# Fitting a minibinder to the loops of an SMP-30-like protein

A phenylalanine sits on a loop of the target, in a site it shares with arginines, histidines and a run of glycines. The target is a bacterial SMP-30/Gluconolactonase/LRE-like region domain-containing protein, and its partner is a helical minibinder of 70 residues. None of these binders has been made or tested, so every structure and outcome is a prediction.

Target sequence: MAVQTIATYDSPCRMPNGLQWFEDELYVMDQQSDQVYVMNSEGYVTRIMDTPTENGSGITVGGGFLWTASNGITRFRDYRPTDTHVGWIYQLDLKTGAFINRWRTPDGGGIHGLEWEDGKLWVTAFNPKAIHICDPSDDMKVLETYEVPTERLHGLARDGDGIWCAHTTDQVIIKYDVETGVEQDRIQFGDDSPAPHGLSIKDGELWYSDAVMTGPGVGHDDPDREGPEIGRIKVS

Starting binder: MKYDLSKKQEREAAIEILGYYASGLIYNDGELPEESIEEIKEILTKEAFKYLSPEMKAVYEKYGLLKYMN

Folding the sequences together gives this model.
Amino acid sequence: MAVQTIATYDSPCRMPNGLQWFEDELYVMDQQSDQVYVMNSEGYVTRIMDTPTENGSGITVGGGFLWTASNGITRFRDYRPTDTHVGWIYQLDLKTGAFINRWRTPDGGGIHGLEWEDGKLWVTAFNPKAIHICDPSDDMKVLETYEVPTERLHGLARDGDGIWCAHTTDQVIIKYDVETGVEQDRIQFGDDSPAPHGLSIKDGELWYSDAVMTGPGVGHDDPDREGPEIGRIKVS
Amino acid sequence: MKYDLSKKQEREAAIEILGYYASGLIYNDGELPEESIEEIKEILTKEAFKYLSPEMKAVYEKYGLLKYMN
């Protein structure tokens, strides 16, 4: 179906990747700085947390923790001592972003959207292109894998018996059955529209980010800028 | 050509994917599935290489993938 945008908002940061609503706060993973921006329901940034995340993508909240994922080598900021250049799933203090634990991603590098559900982490992966269900209580063991045909899986958002996944390059958000991995529905953006990265459901509406990384020939700040943005869209 | 590097969004996707594979090469000490190596060979052209960070370039040199560039 075609996208039905309800509203769009200026991004709080340069490269809003993962999104997660939790208790009326929006957590935004800034891929550029690897900080997490926390916004209240009125759209004001109330906290900015430093994290050990590198080239951050996924973010979720669950079990009383903040969860972030690294994509690997960053090219958007200077190296920090915590940068390992590989993919990790981080368990972080929800209030401060401080390190608690980490596990290898299933694929070692690439995009890792995250969604917490019933004590498990749903994790997108790059190699192969898949959605994994991982168990943080059992050393992040992969319990199930659904390979998908569409590239650049970014954010995840659980919606009933399905899970929405953003496929950034093709500008499409596809809902997969959580038990079979079979496509149930899709939302297609147009060519000039945003490219969805992070996803979160709040009050029956799907929130997305577009982490536009560059302007013409330059890395980050450009008068041609058509993002970064955060928006919310109607789901059926 | 899998990506048209004259188009900004396709160029950025190609560079991002090559960054992900570089990280995978580091993590696995050069071992990736055959299909991943074939995708790298398809994307990592001499033109794409120009857009890689020095650190990414070093990874592809270390693991012997520069010899496949078109």
């Amino acid at each position: 179906m075609a996208v039905q945008t309800i509203a769009t908002y200026d991004s709080p940061c340069r490269m809003p990747n993962g999104l997660q609503w939790f208790e009326d706060e929006l957590y935004v993973m800034d891929q550029q700085s690897d900080q997490v921006y926390v916004m209240n329901s009125e759209g004001y940034v109330t906290r900015i947390m430093d994290t050990p995340t590198e080239n951050g993508s996924g973010i979720t909240v669950g079990g009383g923790f903040l969860w972030t994922a690294s994509n690997g080598i960053t090219r958007f900021r200077d190296y920090r001592p915590t940068d390992t250049h590989v993919g990790w799933i981080y368990q972080l203090d929800l209030k401060t972003g401080a390190f608690i634990n980490r596990w290898r991603t299933p694929d070692g590098g690439g995009i890792h959207g995250l969604e917490w559900e019933d004590g498990k982490l749903w994790v997108t992966a790059f190699n192969p292109k898949a959605i994994h269900i991982c168990d943080p209580s059992d050393d992040m063991k992969v319990l199930e894998t659904y390979e998908v045909p569409t590239e650049r899986l970014h954010g995840l958002a659980r919606d009933g018996d399905g899970i929405w996944c953003a496929h950034t390059t093709d500008q499409v958000i596809i809902k997969y059955d959580v038990e079979t991995g079979v496509e149930q529905d899709r939302i297609q953006f147009g060519d000039d529209s945003p490219a969805p990265h992070g996803l979160s459901i709040k009050d029956g509406e799907l929130w997305y980010s577009d982490a536009v990384m560059t302007g013409p020939g330059v890395g980050h700040d450009d008068p041609d800028r058509e993002g970064p943005e955060i928006g919310r869209i109607k789901v059926s | 050509m899998k990506y048209d590097l004259s188009k900004k969004q396709e160029r950025e996707a190609a560079i991002e994917i090559l960054g992900y594979y570089a990280s995978g090469l580091i993590y696995n000490d050069g071992e990736l599935p055959e299909e991943s190596i074939e995708e790298i060979k398809e994307i990592l052209t001499k033109e794409a290489f120009k857009y890689l960070s020095p650190e990414m370039k070093a990874v592809y040199e270390k693991y012997g993938l520069l010899k496949y560039m078109n």

Each variant is made from, and compared with, the parent sequence, meaning the best design so far. Edits are always in the binder, and they carry forward only when the variant scores above its parent.

## Helix 1 and the helices beside it

In helix 1, binder A13 rests against target R152, and S23 hydrogen-bonds to the backbone of target I73 and H85. What follows from A to D at position 13 and S to Y at position 23?

Result: The variant scores far below the parent sequence and has no reliable pose. Tyrosine may be too bulky for serine's place, though either edit could be responsible.

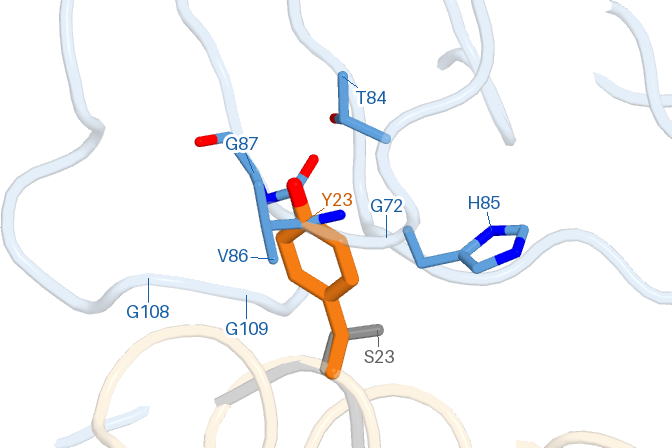
S to Y at position 23, overlaid on the parent's pose near target H85 and V86, with the old side chain gray, the new orange and target residues blue. These views use one predicted model apiece and draw its polar contacts as dashes; the text goes by what most predictions agree on, which may be fewer bonds.

Binder I15, also in helix 1, lies against target R75. How does I to W at position 15 fare alongside S to Q at position 23, the backbone-bonding serine?

Result: This pair scores below the parent. Its placement on the target is uncertain, so contacts cannot tell us which enlargement matters.

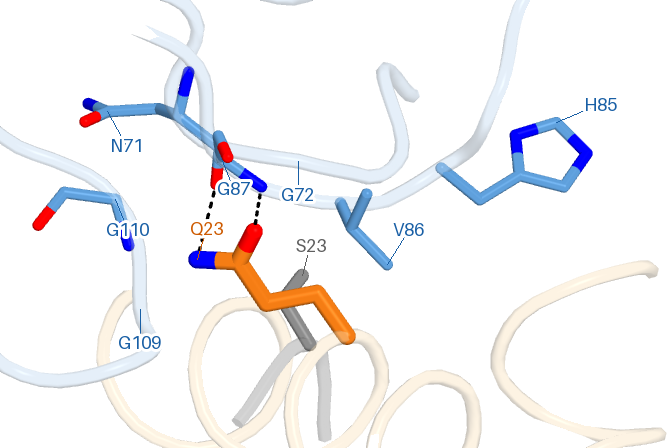
S to Q at position 23, near target N71, G72 and H85.

Neither binder K8 in helix 1 nor Y51 in helix 3 touches the target consistently. What do K to R at position 8 and Y to L at position 51 do?

Result: The variant scores above the parent sequence, and both edits carry forward. R8 forms a salt bridge with target D210 and touches V212, while L51 makes a backbone hydrogen bond to target R75. Either new attachment could explain the gain.

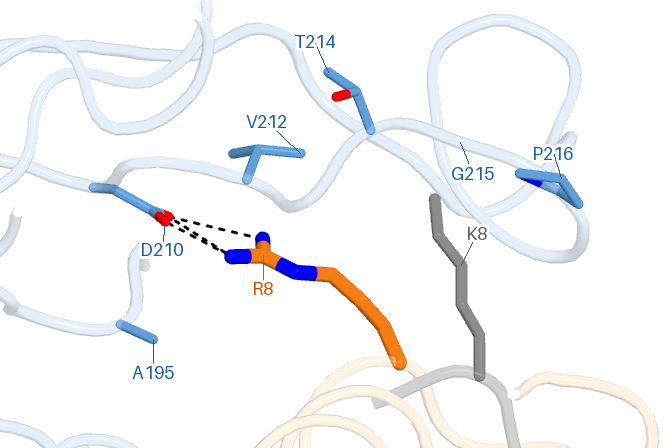
K to R at position 8, near target D210 and V212.

Binder Y21, in helix 1, leans on target F126. What happens with Y to S at position 21?

Result: It scores level with the parent and is not kept. S21 has no lasting contact and binder I17 leaves F126, but binder E16 gains a hydrogen bond to target H112. The ring seems dispensable, perhaps because other contacts compensate.

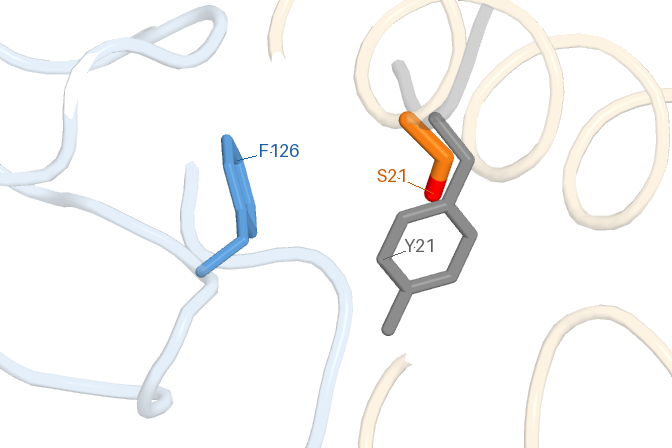
Y to S at position 21, beside target F126.

Binder S6, in a loop, has no regular partner, while S36 in helix 2 hydrogen-bonds to target N127. What about S to N at position 6 with S to R at position 36?

Result: The variant scores below the parent. N6 stays unengaged, and R36 bonds to target N127, now including its backbone. These contacts do not explain the loss.

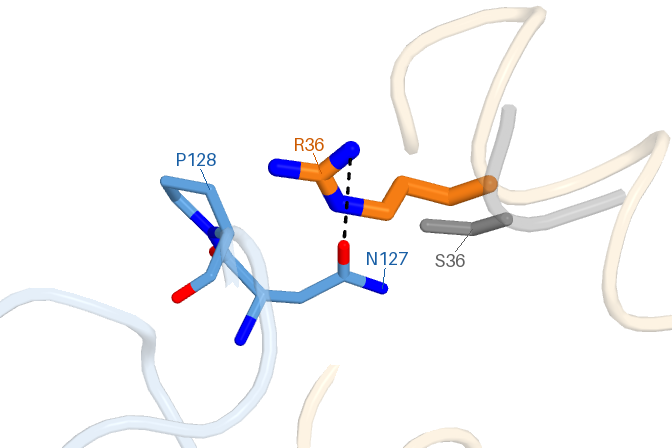
S to R at position 36, near target N127 and P128.

## The middle and far end of helix 1

Binder E16 forms a salt bridge with target R152 and a hydrogen bond with H154, while Y20 lies against target G110 and F126. How do E to R at position 16 and Y to E at position 20 fare?

Result: Together they score far below the parent, with no dependable pose. Arginine may repel target R152, and burying glutamate beside a phenylalanine may add a cost.

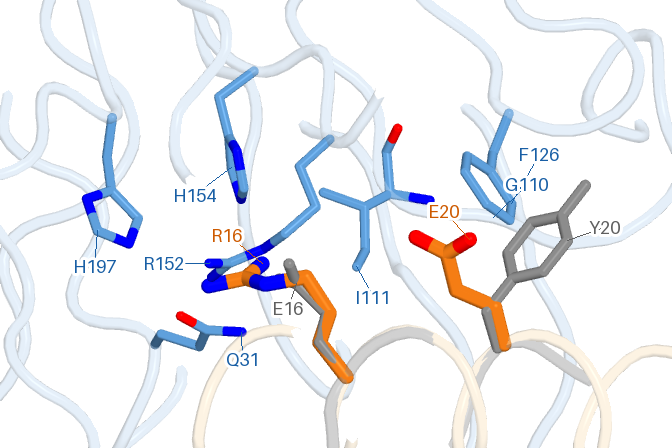
E to R at position 16 and Y to E at position 20, overlaid on the parent's pose near target F126, R152 and H154.

Binder S23 still bonds to the backbone of target I73 and H85. What does S to Q at position 23 do alone?

Result: This single edit scores far below the parent sequence and leaves the pose unresolved. Glutamine is polar too, but probably too long to reproduce serine's close-range bonds.

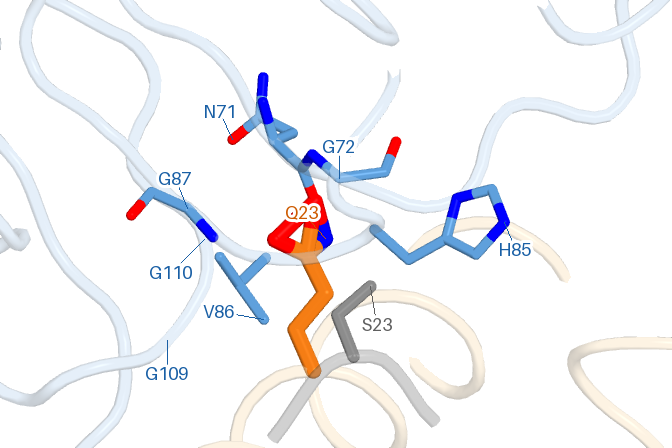
S to Q at position 23, among target G72, H85 and G109.

Binder Y27 touches target V86, R104 and G108, and hydrogen-bonds to R104. What comes of Y to A at position 27?

Result: Alanine scores above the parent and is kept. It retains target V86 and G108 but gives up R104, while binder Y20 gains target I111. A smaller side chain may let the helix settle more comfortably.

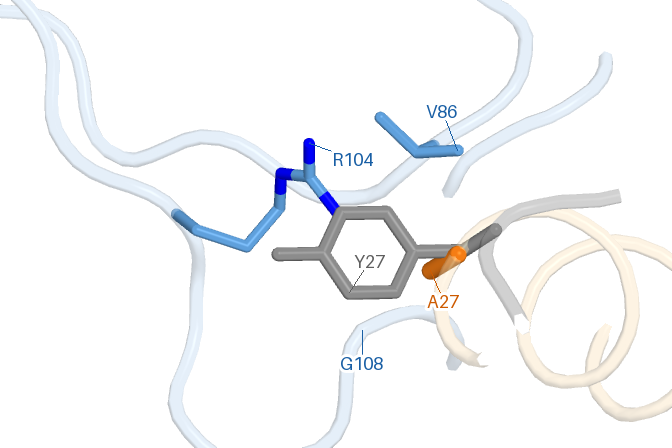
Y to A at position 27, near target V86, R104 and G108.

## The start of helix 1, and helix 4

In the current parent, binder R8 makes a salt bridge with target D222. What is the effect of R to K at position 8?

Result: Lysine scores below arginine, which stays. K8 only grazes target T214, D221 and D222. Since the charge is unchanged, arginine's reach or broad, flat end probably matters.

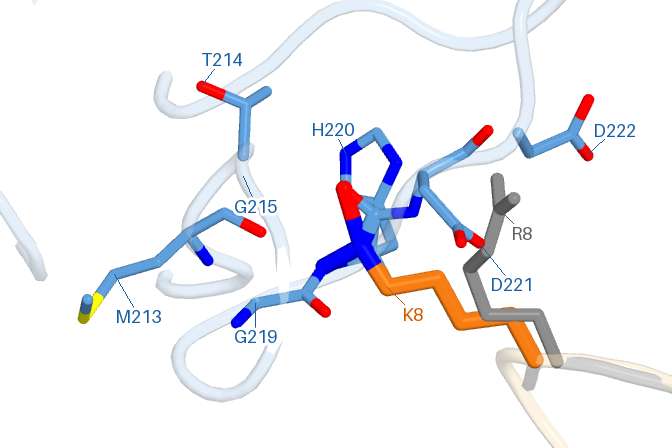
R to K at position 8, near target T214, D221 and D222.

Binder E55, in helix 4, rests on target Y79. How does E to F at position 55 compare?

Result: The score is about unchanged, and the edit is dropped. F55 meets target I73, Y79 and H85, but binder M56 loses I73, so one nonpolar contact may simply replace another.

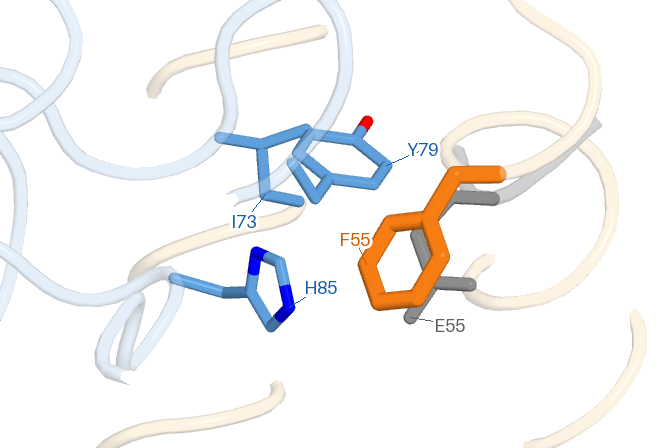
E to F at position 55, with target I73, Y79 and H85.

In helix 1, binder Q9 brushes target Q171, and Y20 sits against target G110, I111 and F126. What do Q to N at position 9 and Y to N at position 20 bring?

Result: The pair scores above the parent sequence, and both edits are adopted. N9 hydrogen-bonds to target Q171, and N20 keeps only F126. Binder E16 gains a bond to target H154 and loses a salt bridge to R75. The shorter side chains may seat the helix better, but their contributions cannot be separated.

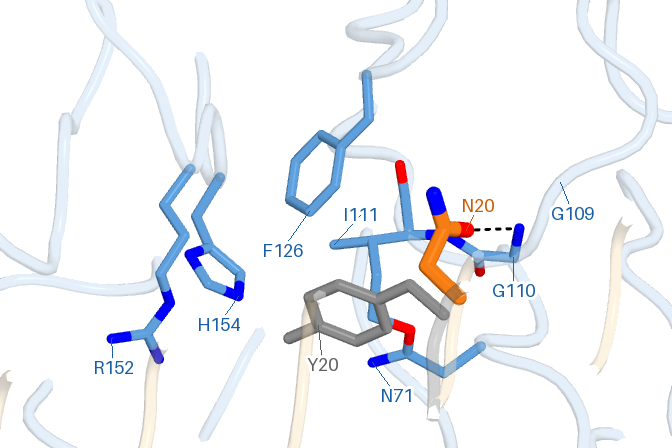
Y to N at position 20, near target G110, I111 and F126.

## Around target I73, E151 and N127

Binder S23 bonds to the backbone of target I73 and H85, while V59 in helix 4 scarcely reaches I73. What about S to N at position 23 with V to K at position 59?

Result: This variant scores far below the parent. N23 bonds to the backbone of target N71 and I73, giving up H85, and K59 remains marginal. The cost could lie in the shifted bonds or in lysine's effect on the binder itself.

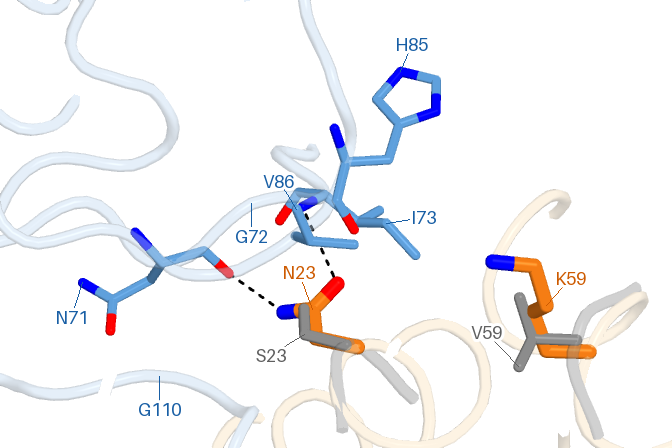
S to N at position 23 and V to K at position 59, near target N71, I73 and H85.

Binder Y3, in a loop, touches and hydrogen-bonds to target E151. How does Y to R at position 3 fare with S to F at position 23, which replaces the backbone-bonding hydroxyl?

Result: The combination scores below the parent. R3 forms a salt bridge with target E151 as binder K2 loses its own. F23 lies against target N71, G72, I73 and G109, which may not repay the lost hydrogen bonds.

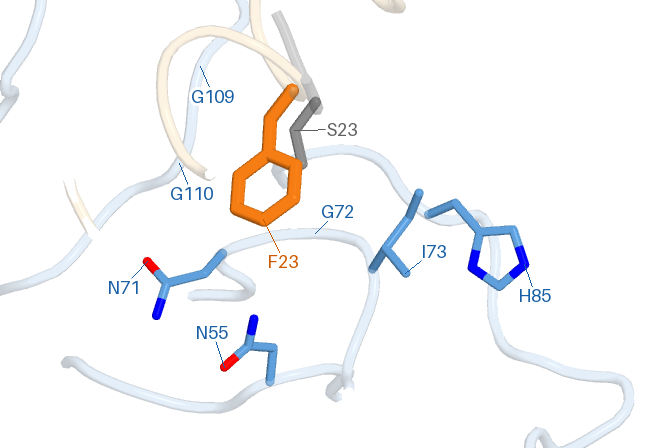
S to F at position 23, among target N71, G72, I73 and G109.

Binder S36 bonds to target N127, and the binder's loop residue S53 skims target I73, R75 and Y79. What follows from S to H at position 36 and S to L at position 53?

Result: The variant scores below the parent sequence. H36 bonds to the backbone of target N127, and L53 rests on target R75. Position 36 may prefer a small residue, although neither replacement there comes alone.

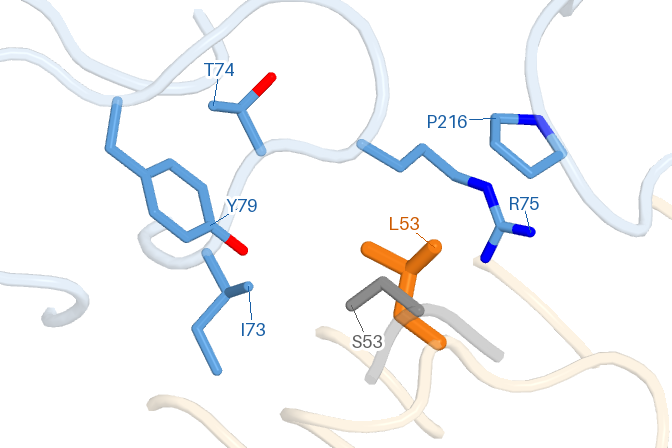
S to L at position 53, near target I73, R75 and Y79.

## Along the length of helix 1

Binder R8 now lies against target H220 and the similarly charged R225, while A27 touches target V86. What do R to Y at position 8 and A to Q at position 27 change?

Result: They score on a par with the parent, which stays. Y8 meets target V212, D222 and R225 and bonds to the backbone of M213. Q27 touches target V86 and R104 and bonds to the backbone of G87. Tyrosine's flat ring may stand in for arginine, unless the edits offset each other.

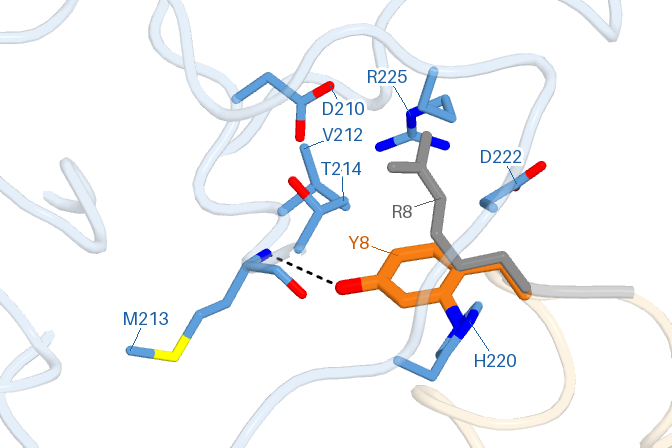
R to Y at position 8, near target V212, M213, D222 and R225.

Binder E10 has no consistent partner on the target. What does E to K at position 10 do?

Result: The score is much the same, so E10 remains. K10 bonds to the backbone of target T169, and binder N9 moves there from target Q171. Gains and losses may cancel.

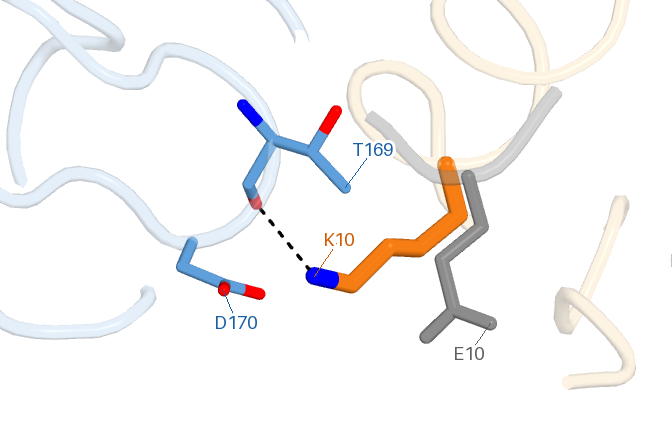
E to K at position 10, beside target T169 and D170.

Binder S23 keeps its bonds to the backbone of target I73 and H85, now flanked by the binder's smaller N20 and A27. How does S to Q at position 23 fare in this setting?

Result: Glutamine scores far below the parent. Q23 touches target G109 but makes neither of serine's bonds, suggesting that smaller neighbours do not cure the mismatch.

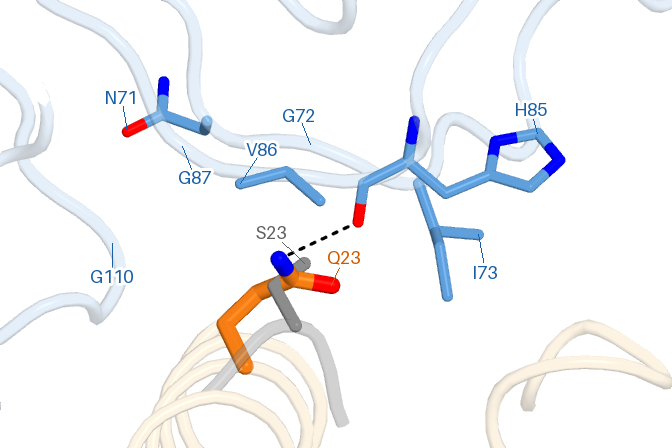
S to Q at position 23, near target I73, H85 and V86.

Binder N20 touches target F126, and S23 holds the backbone of target I73 and H85. What happens with N to S at position 20 and S to N at position 23?

Result: The pair scores level with the parent and is not adopted. S20 touches target G110 and F126, and N23 again bonds to the backbone of target N71 and I73. Asparagine is tolerated here, perhaps because S20 makes room or because binder V59 is retained.

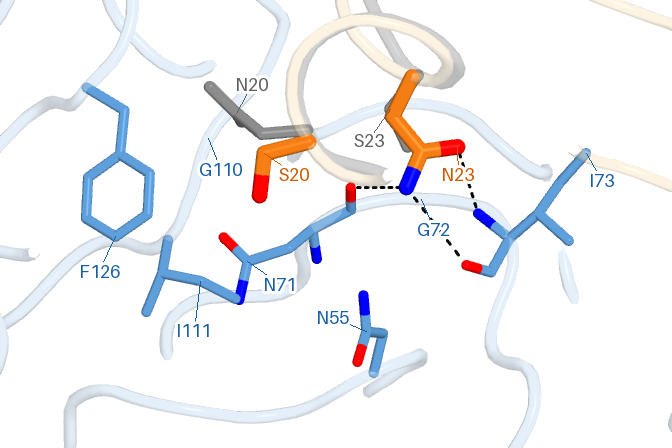
N to S at position 20 and S to N at position 23, near target N71, I73 and F126.

## The whole interface

The best design scores far above the start. It carries K to R at position 8, Q to N at position 9, Y to N at position 20, Y to A at position 27 and Y to L at position 51.

Final binder: MKYDLSKRNEREAAIEILGNYASGLIANDGELPEESIEEIKEILTKEAFKLLSPEMKAVYEKYGLLKYMN

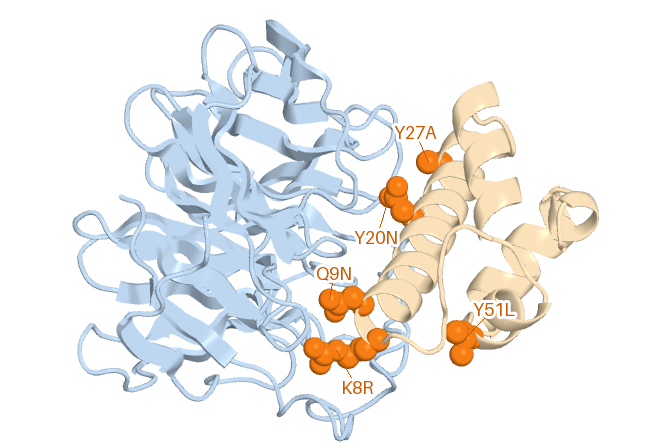
The final complex, with the target pale blue, the binder pale orange and side chains that differ from the start as orange spheres.

The predictions favor an interface carried by helix 1. Their clearest preference is serine at position 23, short enough to bond to the backbone of target I73 and H85. Glutamine there is best avoided, aromatic residues appear only in lower-scoring pairs, and asparagine depends on context. The favored design also keeps an acidic residue at position 16, facing target R152 and H154, and alanine at position 13, although each is changed only alongside another edit.

Near the start of the helix, the predictions prefer arginine to lysine at position 8, with tyrosine a possible substitute, and accept a short amide at position 9 beside target Q171. Alanine is favored over tyrosine at position 27, and positions 20 and 21 appear not to need aromatic rings to face target F126. In helix 2, serine at position 36 remains the safer partner for target N127. Enlarging a side chain merely to touch more of this target does not reliably improve predicted binding.